# Teaching a two-helix minibinder to read a methyltransferase surface

The surface that this binder covers is a patchwork. Greasy and aromatic side chains sit beside a scatter of arginines, a few acidic residues and stretches of exposed backbone, and one edge is formed by a helix near the end of the chain. The target is a putative tRNA (adenine(37)-N6)-methyltransferase from Methanomicrobia, and the binder is a 74-residue minibinder. Each verdict on binding below comes from a score computed on a modelled interface; the structures are predictions too, and nothing here has been measured.

Target sequence: METATYRIIGTIRSPFTDGDTTPIQSIFSEAEGAIEVAPGYADGLEGLDGFSHIYLLYHFHRVNGFSLRQRPFADGSRERGIFAIRHCNRPNPIGISLVEVIAVEGNTVRVRGIDVLDGTPLLDIKPYVRQFDHRDEVRSGWVDARRIEEVKVRSFSPKDLREYEESA

Starting binder sequence: SALRAEYEKVKRQIVDLKQRVRDAAETMEALLLGSSDAAGERYKSASAFEDMALKIIRKLERKAKELEKLLAAQ

Modelled complex:
């Protein structure tokens, strides 16, 4: 299998550390963070302060392995391929987030809407460009039939089942 | 009776646990769109919960059937 190699150009700083719940997506986040670009790449930030929004491409650095399909859920949910979801256990563990630029200060970009763990390696930055990226009348597949923005992510652990197992 | 009480308890647990399985599945769907490794970790935990809960539901359903037979023999 042919491969490609990419440079880590910086580090994402966020209030979310190991064990913290992160927002599902940046649009649901009011959290502020910082993008620390390595000094050798900092000249690449020139002109970025004119953009209100940028894409972050980053590495899911804690992922081991991947699956091309998610197994069926007990509620009869349709199995979905990895390219129809954003789950981290994918062939190339690359994440993408659209965040708001607060300020560009030297080699640091301050942002709002951060949704990843502190210390996440940064691979690239690209500006959001309305003329290219905006589309009217889009379909978002299986997501359109859900109220994803209303789901409260709760913790579920097998340990919570002890009382039921003792009854069985 | 004590037997009737246990039967009703098991029936309530089945209903409760089935709802918790649905809640876990809803959470898992949202996490499929998550932006972080933490979302992946939470997905794995919810998946393990779902797997074990389904096994327990089957055991509880068998127990409810046995209790129903015992109640019918009274």
């Amino acid at each position: 299998m042919e491969t490609a190699t990419y440079r880590i150009i910086g580090t994402i700083r966020s209030p979310f550390t190991d064990g913290d719940t992160t927002p599902i997506q940046s649009i649901f986040s009011e959290a502020e963070g910082a993008i620390e670009v390595a000094p050798g790449y900092a000249d690449g930030l020139e002109g970025l302060d004119g953009f209100s929004h940028i894409y972050l491409l980053y590495h899911f650095h804690r992922v081991n392995g991947f699956s091309l399909r998610q197994r069926p859920f007990a509620d009869g949910s349709r199995e979905r391929g990895i390219f129809a979801i954003r789950h981290c256990n994918r062939p190339n563990p690359i994440g993408i987030s659209l965040v708001e630029v607060i300020a560009v200060e030297g080699n640091t970009v301050r942002v709002r809407g951060i949704d990843v763990l502190d210390g996440t390696p940064l691979l690239d930055i690209k500006p959001y460009v309305r003329q290219f990226d905006h589309r009217d009348e889009v379909r978002s597949g299986w997501v359109d039939a859900r109220r994803i923005e209303e789901v409260k992510v709760r913790s579920f652990s097998p340990k919570d089942l002890r009382e039921y197992e003792e009854s069985a | 009776s004590a037997l009737r009480a246990e039967y009703e308890k098991v029936k309530r647990q089945i209903v409760d646990l089935k709802q918790r399985v649905r809640d876990a599945a809803e959470t898992m769907e949202a996490l499929l769109l998550g932006s972080s490794d933490a979302a992946g970790e939470r997905y794995k935990s919810a998946s393990a919960f779902e797997d074990m809960a389904l096994k327990i539901i089957r055991k509880l359903e068998r127990k409810a059937k046995e209790l129903e037979k015992l109640l019918a023999a009274q």

Two binder helices, joined by a short loop, lie across the target. On helix 1, D23 pairs with target R154, E29 with R80 and R146, and L33 sits among W142, V143 and I148. In the loop, S35 and S36 hydrogen-bond to the target. On helix 2, E50 and D51 both face R71, F49 rests on F156, S157 and L161, and I56 and L60 reach the target's late helix around Y164 and A168. This starting design is the first parent.

## D23N/K44N/A46F/L60Y

This mutant changes one position on helix 1 and three on helix 2, and its predicted affinity decreases sharply. The parent stays. In the parent, D23 forms a salt bridge with target R154, A46 lies on F156, L60 covers S167 and A168, and K44 makes only a glancing contact with N89. The mutant's modelled pose is too uncertain for its new contacts to be read. One plausible contribution is that asparagine at 23 has no negative charge to offer R154, but the four substitutions cannot be separated.

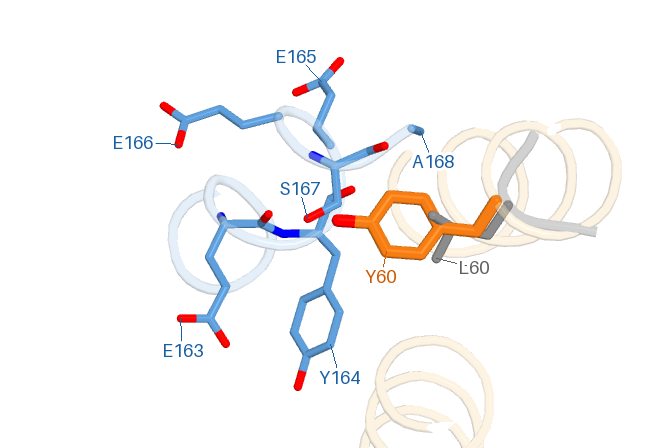
L60Y, with the old side chain in gray, the new one in orange and target residues E163 to A168 in blue, the variant being laid onto the earlier design's pose. Each close-up shows one of several predicted models, with close polar atoms joined by dashes; the text counts only contacts that most of the models share.

## A25K/E50Y

Here one substitution falls on each helix, and predicted affinity increases. The mutant becomes the parent. At position 25, alanine only rests on target F73 and D75; lysine keeps those contacts and adds a salt bridge with D75 and a hydrogen bond to S77. At position 50, glutamate's salt bridge with R71 is lost, but tyrosine lies against R71 and F73 and still hydrogen-bonds to the backbone of A74. A likely reason for the gain is that lysine brings a positive charge to an acidic residue, while tyrosine offers F73 an aromatic partner. The pair is tested together, so the credit is shared.

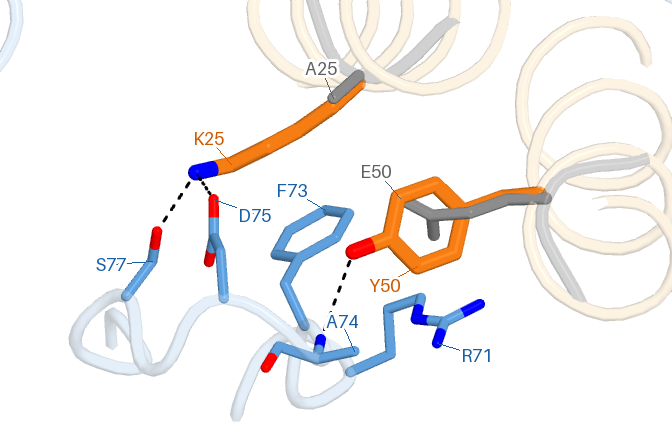
E50Y and A25K, shown with target residues R71, F73, A74, D75 and S77.

## R20L/D37Y/M52E/R58P

With these four substitutions, predicted affinity increases again, and the mutant is carried forward as the parent. R20 hydrogen-bonds to target Y164, whereas L20 makes a nonpolar contact with the same ring. D37 gives up its hydrogen bonds to the backbone of H61 and R62, and Y37 spreads over R62, V63 and L117 instead. M52 loses most of its hold on P158 and L161 when it becomes glutamate, and position 58 has no steady target contact before or after. The broader nonpolar contact of Y37 may account for part of the gain, though nothing isolates it from the other three.

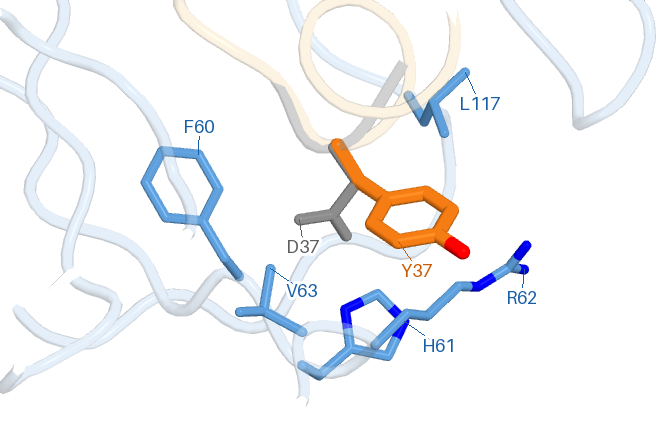
D37Y, shown with target residues F60, H61, R62, V63 and L117.

## L31W/F49V

Swapping a leucine for tryptophan on helix 1 and a phenylalanine for valine on helix 2 gives a mutant whose predicted affinity decreases sharply. The parent stands. W31 actually touches more of the target than L31 does, adding T21 and P23 to I24 and V153. V49 still reaches F156, S157 and L161. Elsewhere, D23 loses its contact with F156 and T27 its contact with V153. Valine is smaller than phenylalanine and has no ring to set against F156, which may weaken this spot, but the listed contacts do not fully explain so large a drop.

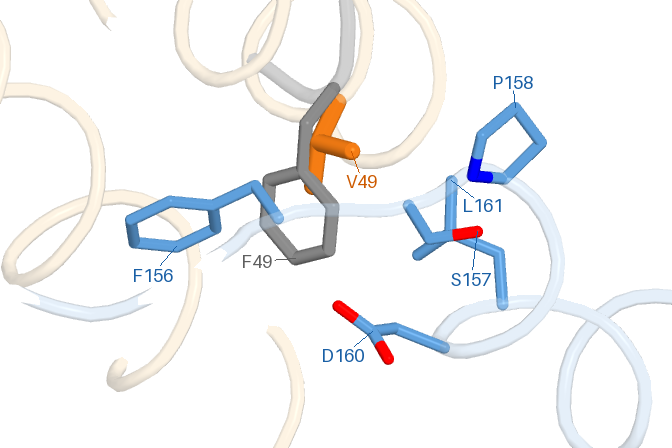
F49V, shown with target residues F156, S157, P158, D160 and L161.

## Q13M/L33E

Both substitutions are on helix 1, and together they bring a large decrease in predicted affinity, so the parent is kept. M13 drops the hydrogen bond that Q13 makes to target S167, though it touches E163, Y164 and S167. L33 sits in a nonpolar pocket of W142, V143 and I148; E33 retains only W142. The likeliest problem is a charged side chain placed where the target offers mostly greasy surface, although Q13M may also contribute.

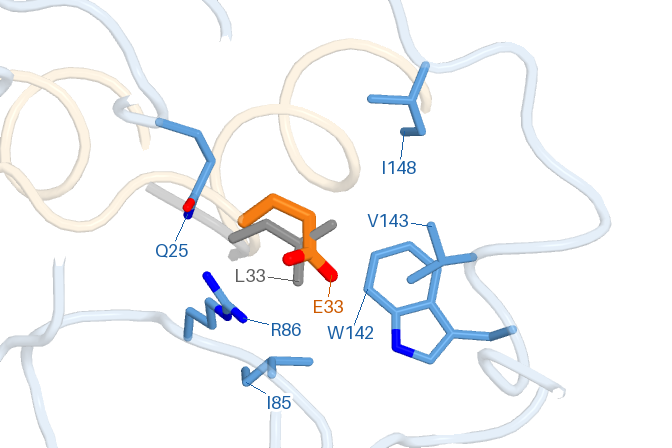
L33E, shown with target residues Q25, I85, R86, W142, V143 and I148.

## L17F/I56Y

This mutant puts an aromatic residue at one position on each helix. Predicted affinity decreases sharply, and the parent remains in place. F17 keeps L17's contact with target Y164 and adds L161. I56 touches L161, Y164 and E165, while Y56 holds only E165. The larger, more polar tyrosine seems to fit this nonpolar spot less well than isoleucine, but that is an inference from a paired test.

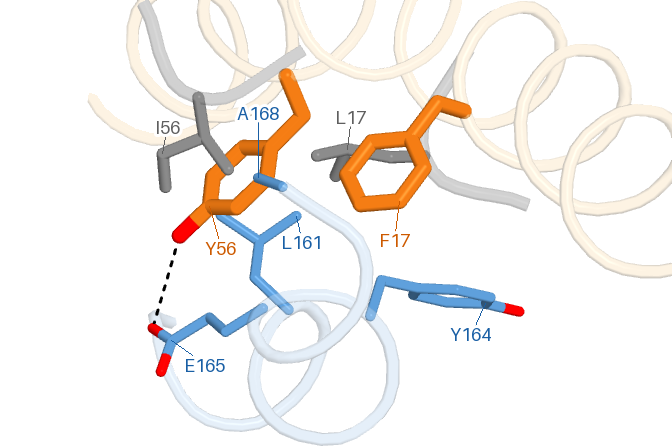
I56Y and L17F, shown with target residues L161, Y164, E165 and A168.

## E26N/E29Q

Two glutamates on helix 1 become their neutral or shorter polar counterparts, and the result is a large drop in predicted affinity. The parent is unchanged. E29 forms salt bridges with target R80 and R146 and also touches W142; Q29 is left with a hydrogen bond to R146. N26 loses the contact that E26 makes with V151. Removing a negative charge that faces two arginines is a reasonable explanation, with E26N as a possible accomplice.

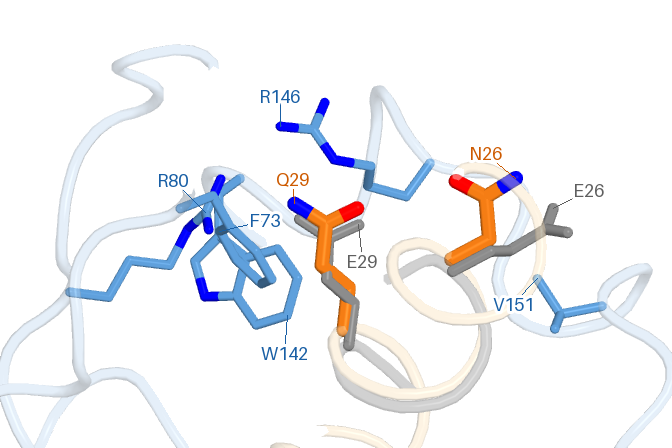
E29Q and E26N, shown with target residues F73, R80, W142, R146 and V151.

## E26K/M28Q/S45H/L60I

Four substitutions, two on each helix, give a mutant with sharply decreased predicted affinity. The parent holds. Before the change, E26 touches target V151, M28 sits on F73, the side chain of S45 hydrogen-bonds to the backbone of F156, and L60 covers Y164, S167 and A168. The mutant has no pose reliable enough to show what replaces these contacts. M28Q does exchange a nonpolar side chain for a polar one beside an aromatic ring, which may hurt, but the model cannot say which change matters most.

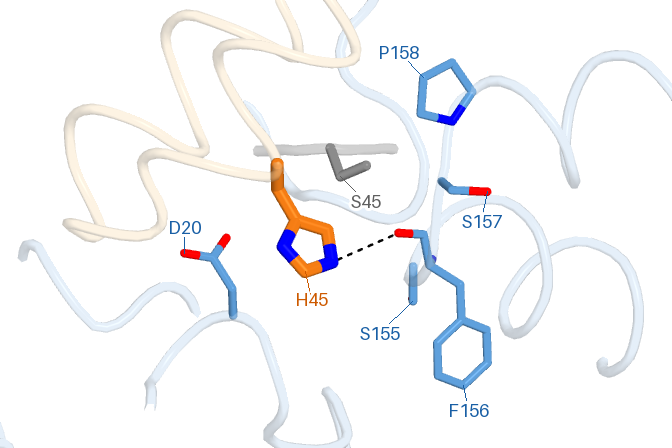
S45H, shown with target residues D20, S155, F156, S157 and P158.

## L31I/S36A/F49Y/A53V

Changes on both helices and in the loop are combined here, and predicted affinity decreases, though less drastically than in the preceding mutant. The parent is retained. I31 keeps V153 but loses I24. S36 hydrogen-bonds to target T22, and A36 leaves only faint contacts around it. Y49 gains P158, K159 and a hydrogen bond to the backbone of K159, yet no longer touches S157; V53 stays on L161. Elsewhere, D23 loses both its salt bridge with R154 and its contact with F156. Alanine has no hydroxyl with which to replace the serine's hydrogen bond, which is one probable cost among several.

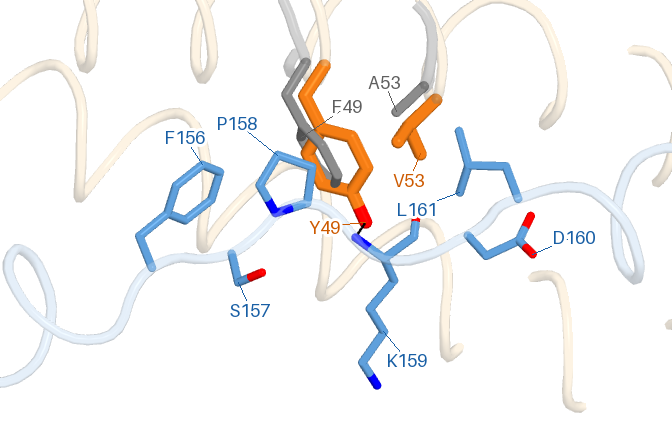
F49Y and A53V, shown with target residues F156, S157, P158, K159, D160 and L161.

## A30M/Y43L

One substitution on each helix again, and predicted affinity decreases sharply; the parent is not replaced. M30 leaves target V151 for I148, E149 and V153, while L43 keeps Y43's contact with H87. The losses show up nearby: L31 no longer touches V153, and S35 loses its hydrogen bonds to Y58 and D115. The bulk of methionine where alanine sits may disturb the fit, but Y43L also removes an aromatic ring beside H87, so the blame stays divided.

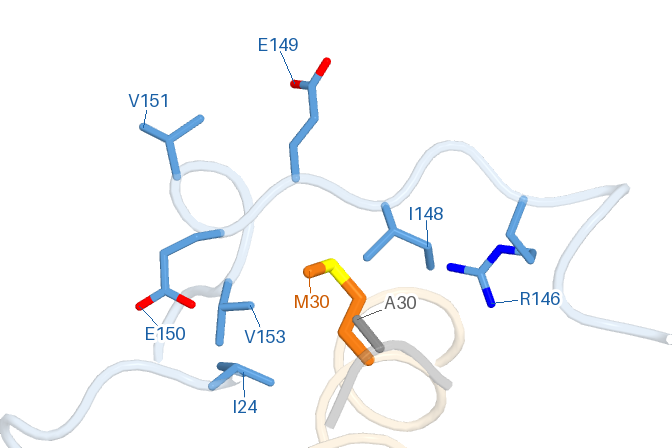
A30M, shown with target residues I24, R146, I148, E149, E150, V151 and V153.

## D23E/E26D/M28I/Y50E

Three conservative-looking changes on helix 1 join the return of glutamate at position 50. Predicted affinity decreases by a wide margin, and the parent stays. E23 keeps the salt bridge with target R154 but loses F156, D26 still touches V151, and I28 moves from F73 to P72. E50 rests on F73 and A74 and hydrogen-bonds to the backbone of A74, but it does not regain a salt bridge with R71. K25, itself unchanged, loses its hydrogen bond to S77. Giving up the tyrosine's aromatic contact with F73 is a sensible partial explanation.

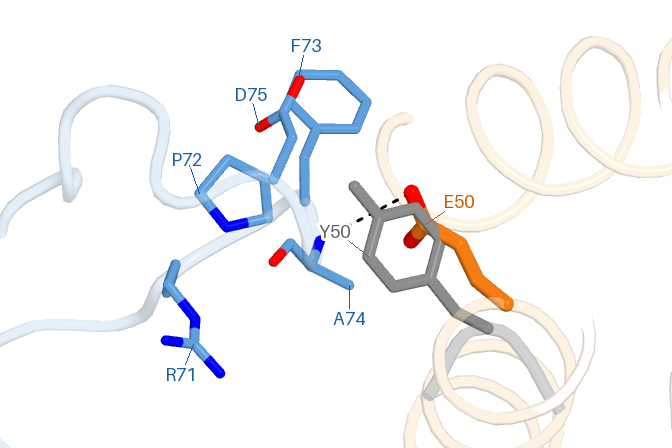
Y50E, shown with target residues R71, P72, F73, A74 and D75.

## L20Y/K59E

This mutant places tyrosine on helix 1 and reverses a charge on helix 2. Its predicted affinity decreases, and the parent is kept. Y20 still contacts target Y164, so that substitution shows no obvious local loss. K59 lies on A168, which E59 only grazes, and the binder's E52 now sits close to the like-charged E165. Adding negative charge near a target helix that already carries several glutamates is probably unhelpful, although L20Y cannot be excluded as a cause.

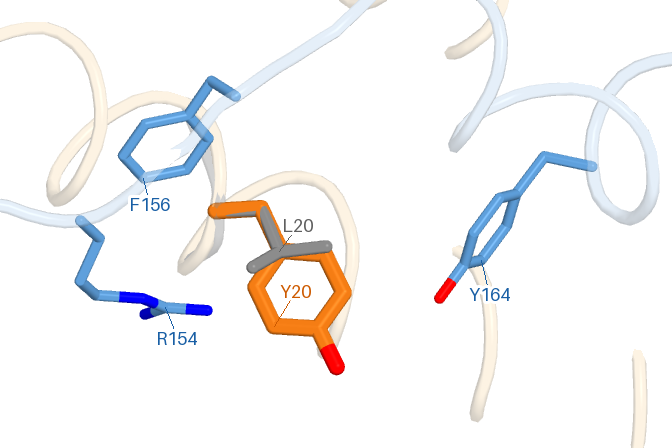
L20Y, shown with target residues R154, F156 and Y164.

## L32Q/R42Y

Glutamine replaces leucine at the end of helix 1, tyrosine replaces arginine on helix 2, and predicted affinity decreases. The parent survives. Q32 keeps the backbone-to-backbone hydrogen bonds with target R86 and H87, but trades side-chain contact with H87 for Q70 while holding I85. R42 touches T21 and V153 and hydrogen-bonds to the backbone of V153; Y42 keeps only T21, now with a hydrogen bond. A polar glutamine may suit I85 less well than leucine does, and the lost link to V153 may add to the cost.

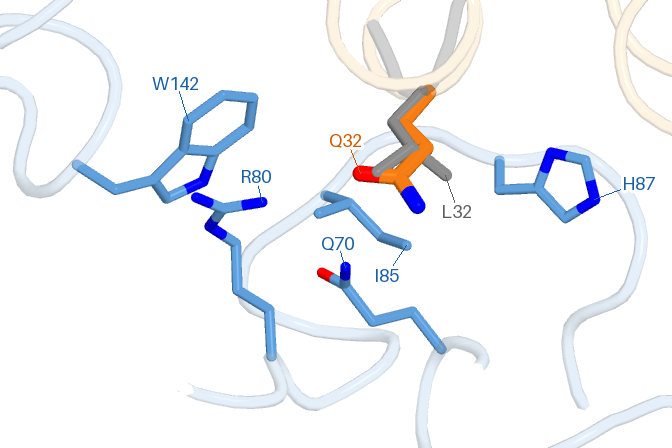
L32Q, shown with target residues Q70, R80, I85, H87 and W142.

## D51E/I56V

Both substitutions are on helix 2 and both look mild, yet predicted affinity decreases sharply and the parent is untouched. D51 forms a salt bridge with target R71, while E51 hardly meets it, despite having the same charge. V56 keeps Y164 and E165 but loses L161, consistent with its being smaller than isoleucine. The weakened charge pairing at R71 is the clearest loss, but either change could matter.

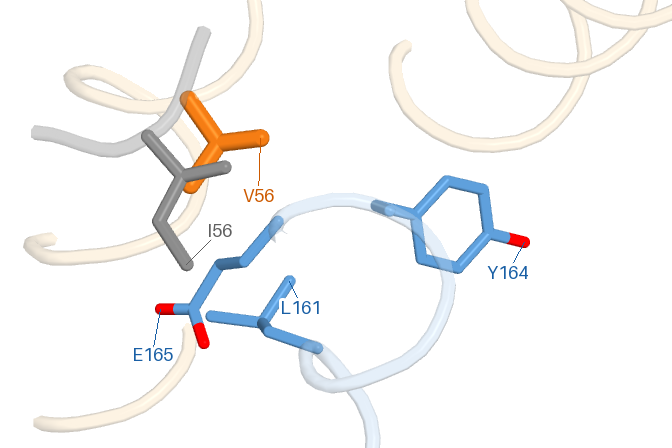
I56V, shown with target residues L161, Y164 and E165.

## E26L/R42Y

Here R42Y returns with a different companion, and predicted affinity decreases once more. The parent is still the design to beat. L26 has no steady contact, where E26 touches target V151. Y42 has only weak contacts with D20, T21 and T22, and lacks R42's contact with V153 and hydrogen bond to that residue's backbone. Losing arginine's polar link is a plausible cause, and it is common to both mutants that carry R42Y.

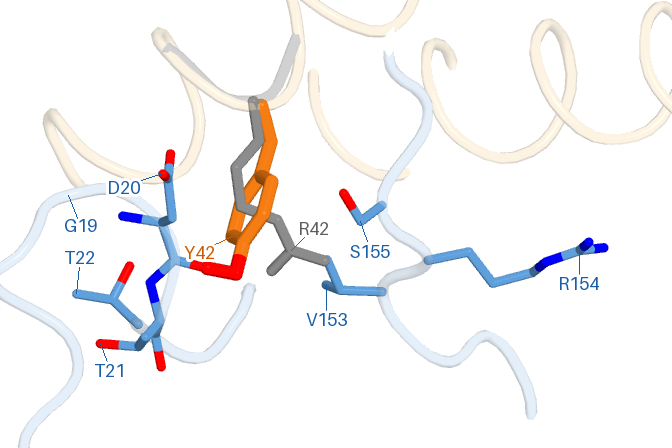
R42Y, shown with target residues G19, D20, T21, T22, V153, R154 and S155.

## K25S/T27E

Two helix 1 positions change, and predicted affinity decreases sharply, leaving the parent as it was. S25 loses the salt bridge with target D75 and the hydrogen bond to S77, keeping a slight contact with F73. E27 gains a hydrogen bond to the backbone of R154 but gives up V153. Neighbors suffer as well: L20 loses Y164 and L31 loses V153. Serine carries no charge to pair with D75, which probably accounts for some of the fall.

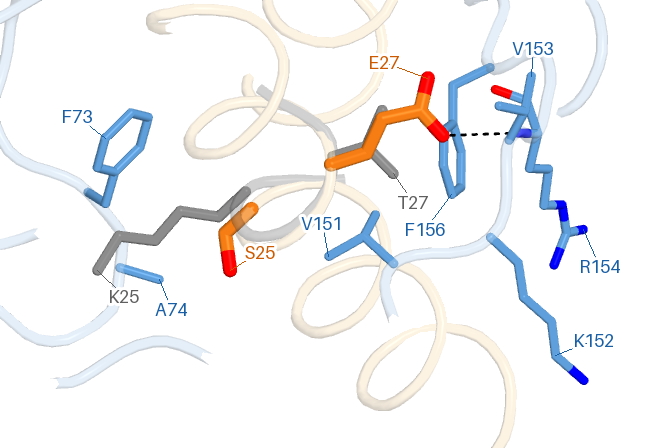
T27E and K25S, shown with target residues F73, A74, V151, K152, V153, R154 and F156.

## K25I/A30L/S35W/Y50V

Four substitutions introduce larger or more nonpolar side chains at three positions and a smaller one at position 50. Predicted affinity decreases sharply, and the parent is not displaced. I25 contacts target F73 and A74 but loses D75 and S77. L30 exchanges V151 for I148. W35 covers Q25, F60, R86, I96 and S97, at the price of S35's hydrogen bonds to Y58 and D115. V50 has no steady contact, so R71, F73 and A74 all lose a partner. New nonpolar contact apparently does not repay the lost polar and aromatic ones, though the four effects are inseparable.

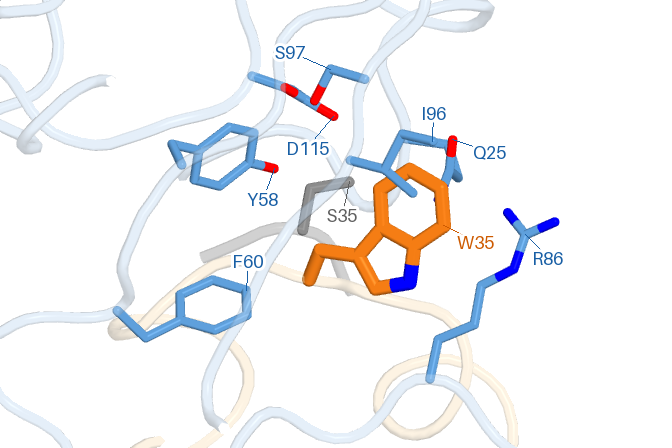
S35W, shown with target residues Q25, Y58, F60, R86, I96, S97 and D115.

## The best design

The best design is the R20L/D37Y/M52E/R58P mutant, which also carries A25K/E50Y. Its predicted affinity is far higher than that of the starting design, and its modelled interface is confident.

Final binder sequence: SALRAEYEKVKRQIVDLKQLVRDAKETMEALLLGSSYAAGERYKSASAFYDEALKIIPKLERKAKELEKLLAAQ

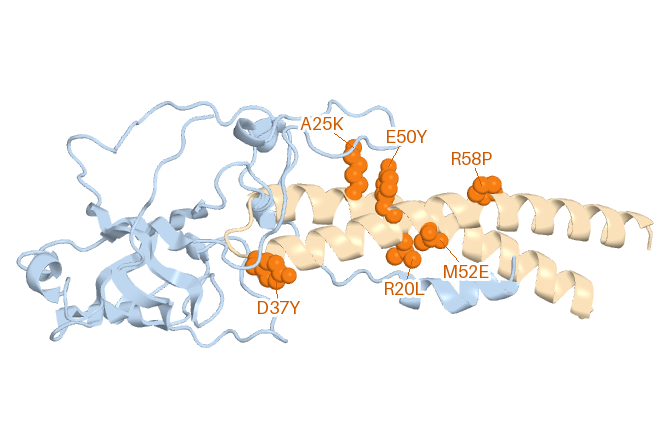
The whole final complex, with the target in pale blue, the binder in pale orange and the side chains that differ from the start as orange spheres.

## What this target wants from a binder

The predictions favor matching the patchwork piece by piece. Every mutant combines substitutions, so these lessons are tendencies rather than isolated effects.

Charge belongs opposite charge. Lysine at 25 suits target D75 and S77, and both mutants that remove it fare much worse. Acidic residues suit the arginines: D23 faces R154, E29 faces R80 and R146, and D51 faces R71. At 51, even glutamate loses most of the contact.

Position 50 favors tyrosine, which lies against R71 and F73 and bonds to the backbone of A74; glutamate and valine both appear in much weaker mutants. Tyrosine at 37 is part of a successful combination and covers R62, V63 and L117. Phenylalanine at 49 is worth keeping near F156 and L161, since the mutants with valine or tyrosine there both lose ground.

Nonpolar side chains of the right size suit L33, beside W142, V143 and I148, and I56, beside L161 and Y164. Small or polar residues have their place too: A30 near V151, S36 bonding to T22, and R42 bonding to the backbone of V153.

What to avoid is charge in the greasy pocket at 33, neutral replacements where a salt bridge exists, and added bulk at 30. More contact is not automatically better: the mutants with tryptophan at 31 or 35 touch additional target residues, yet both are predicted to bind far more weakly.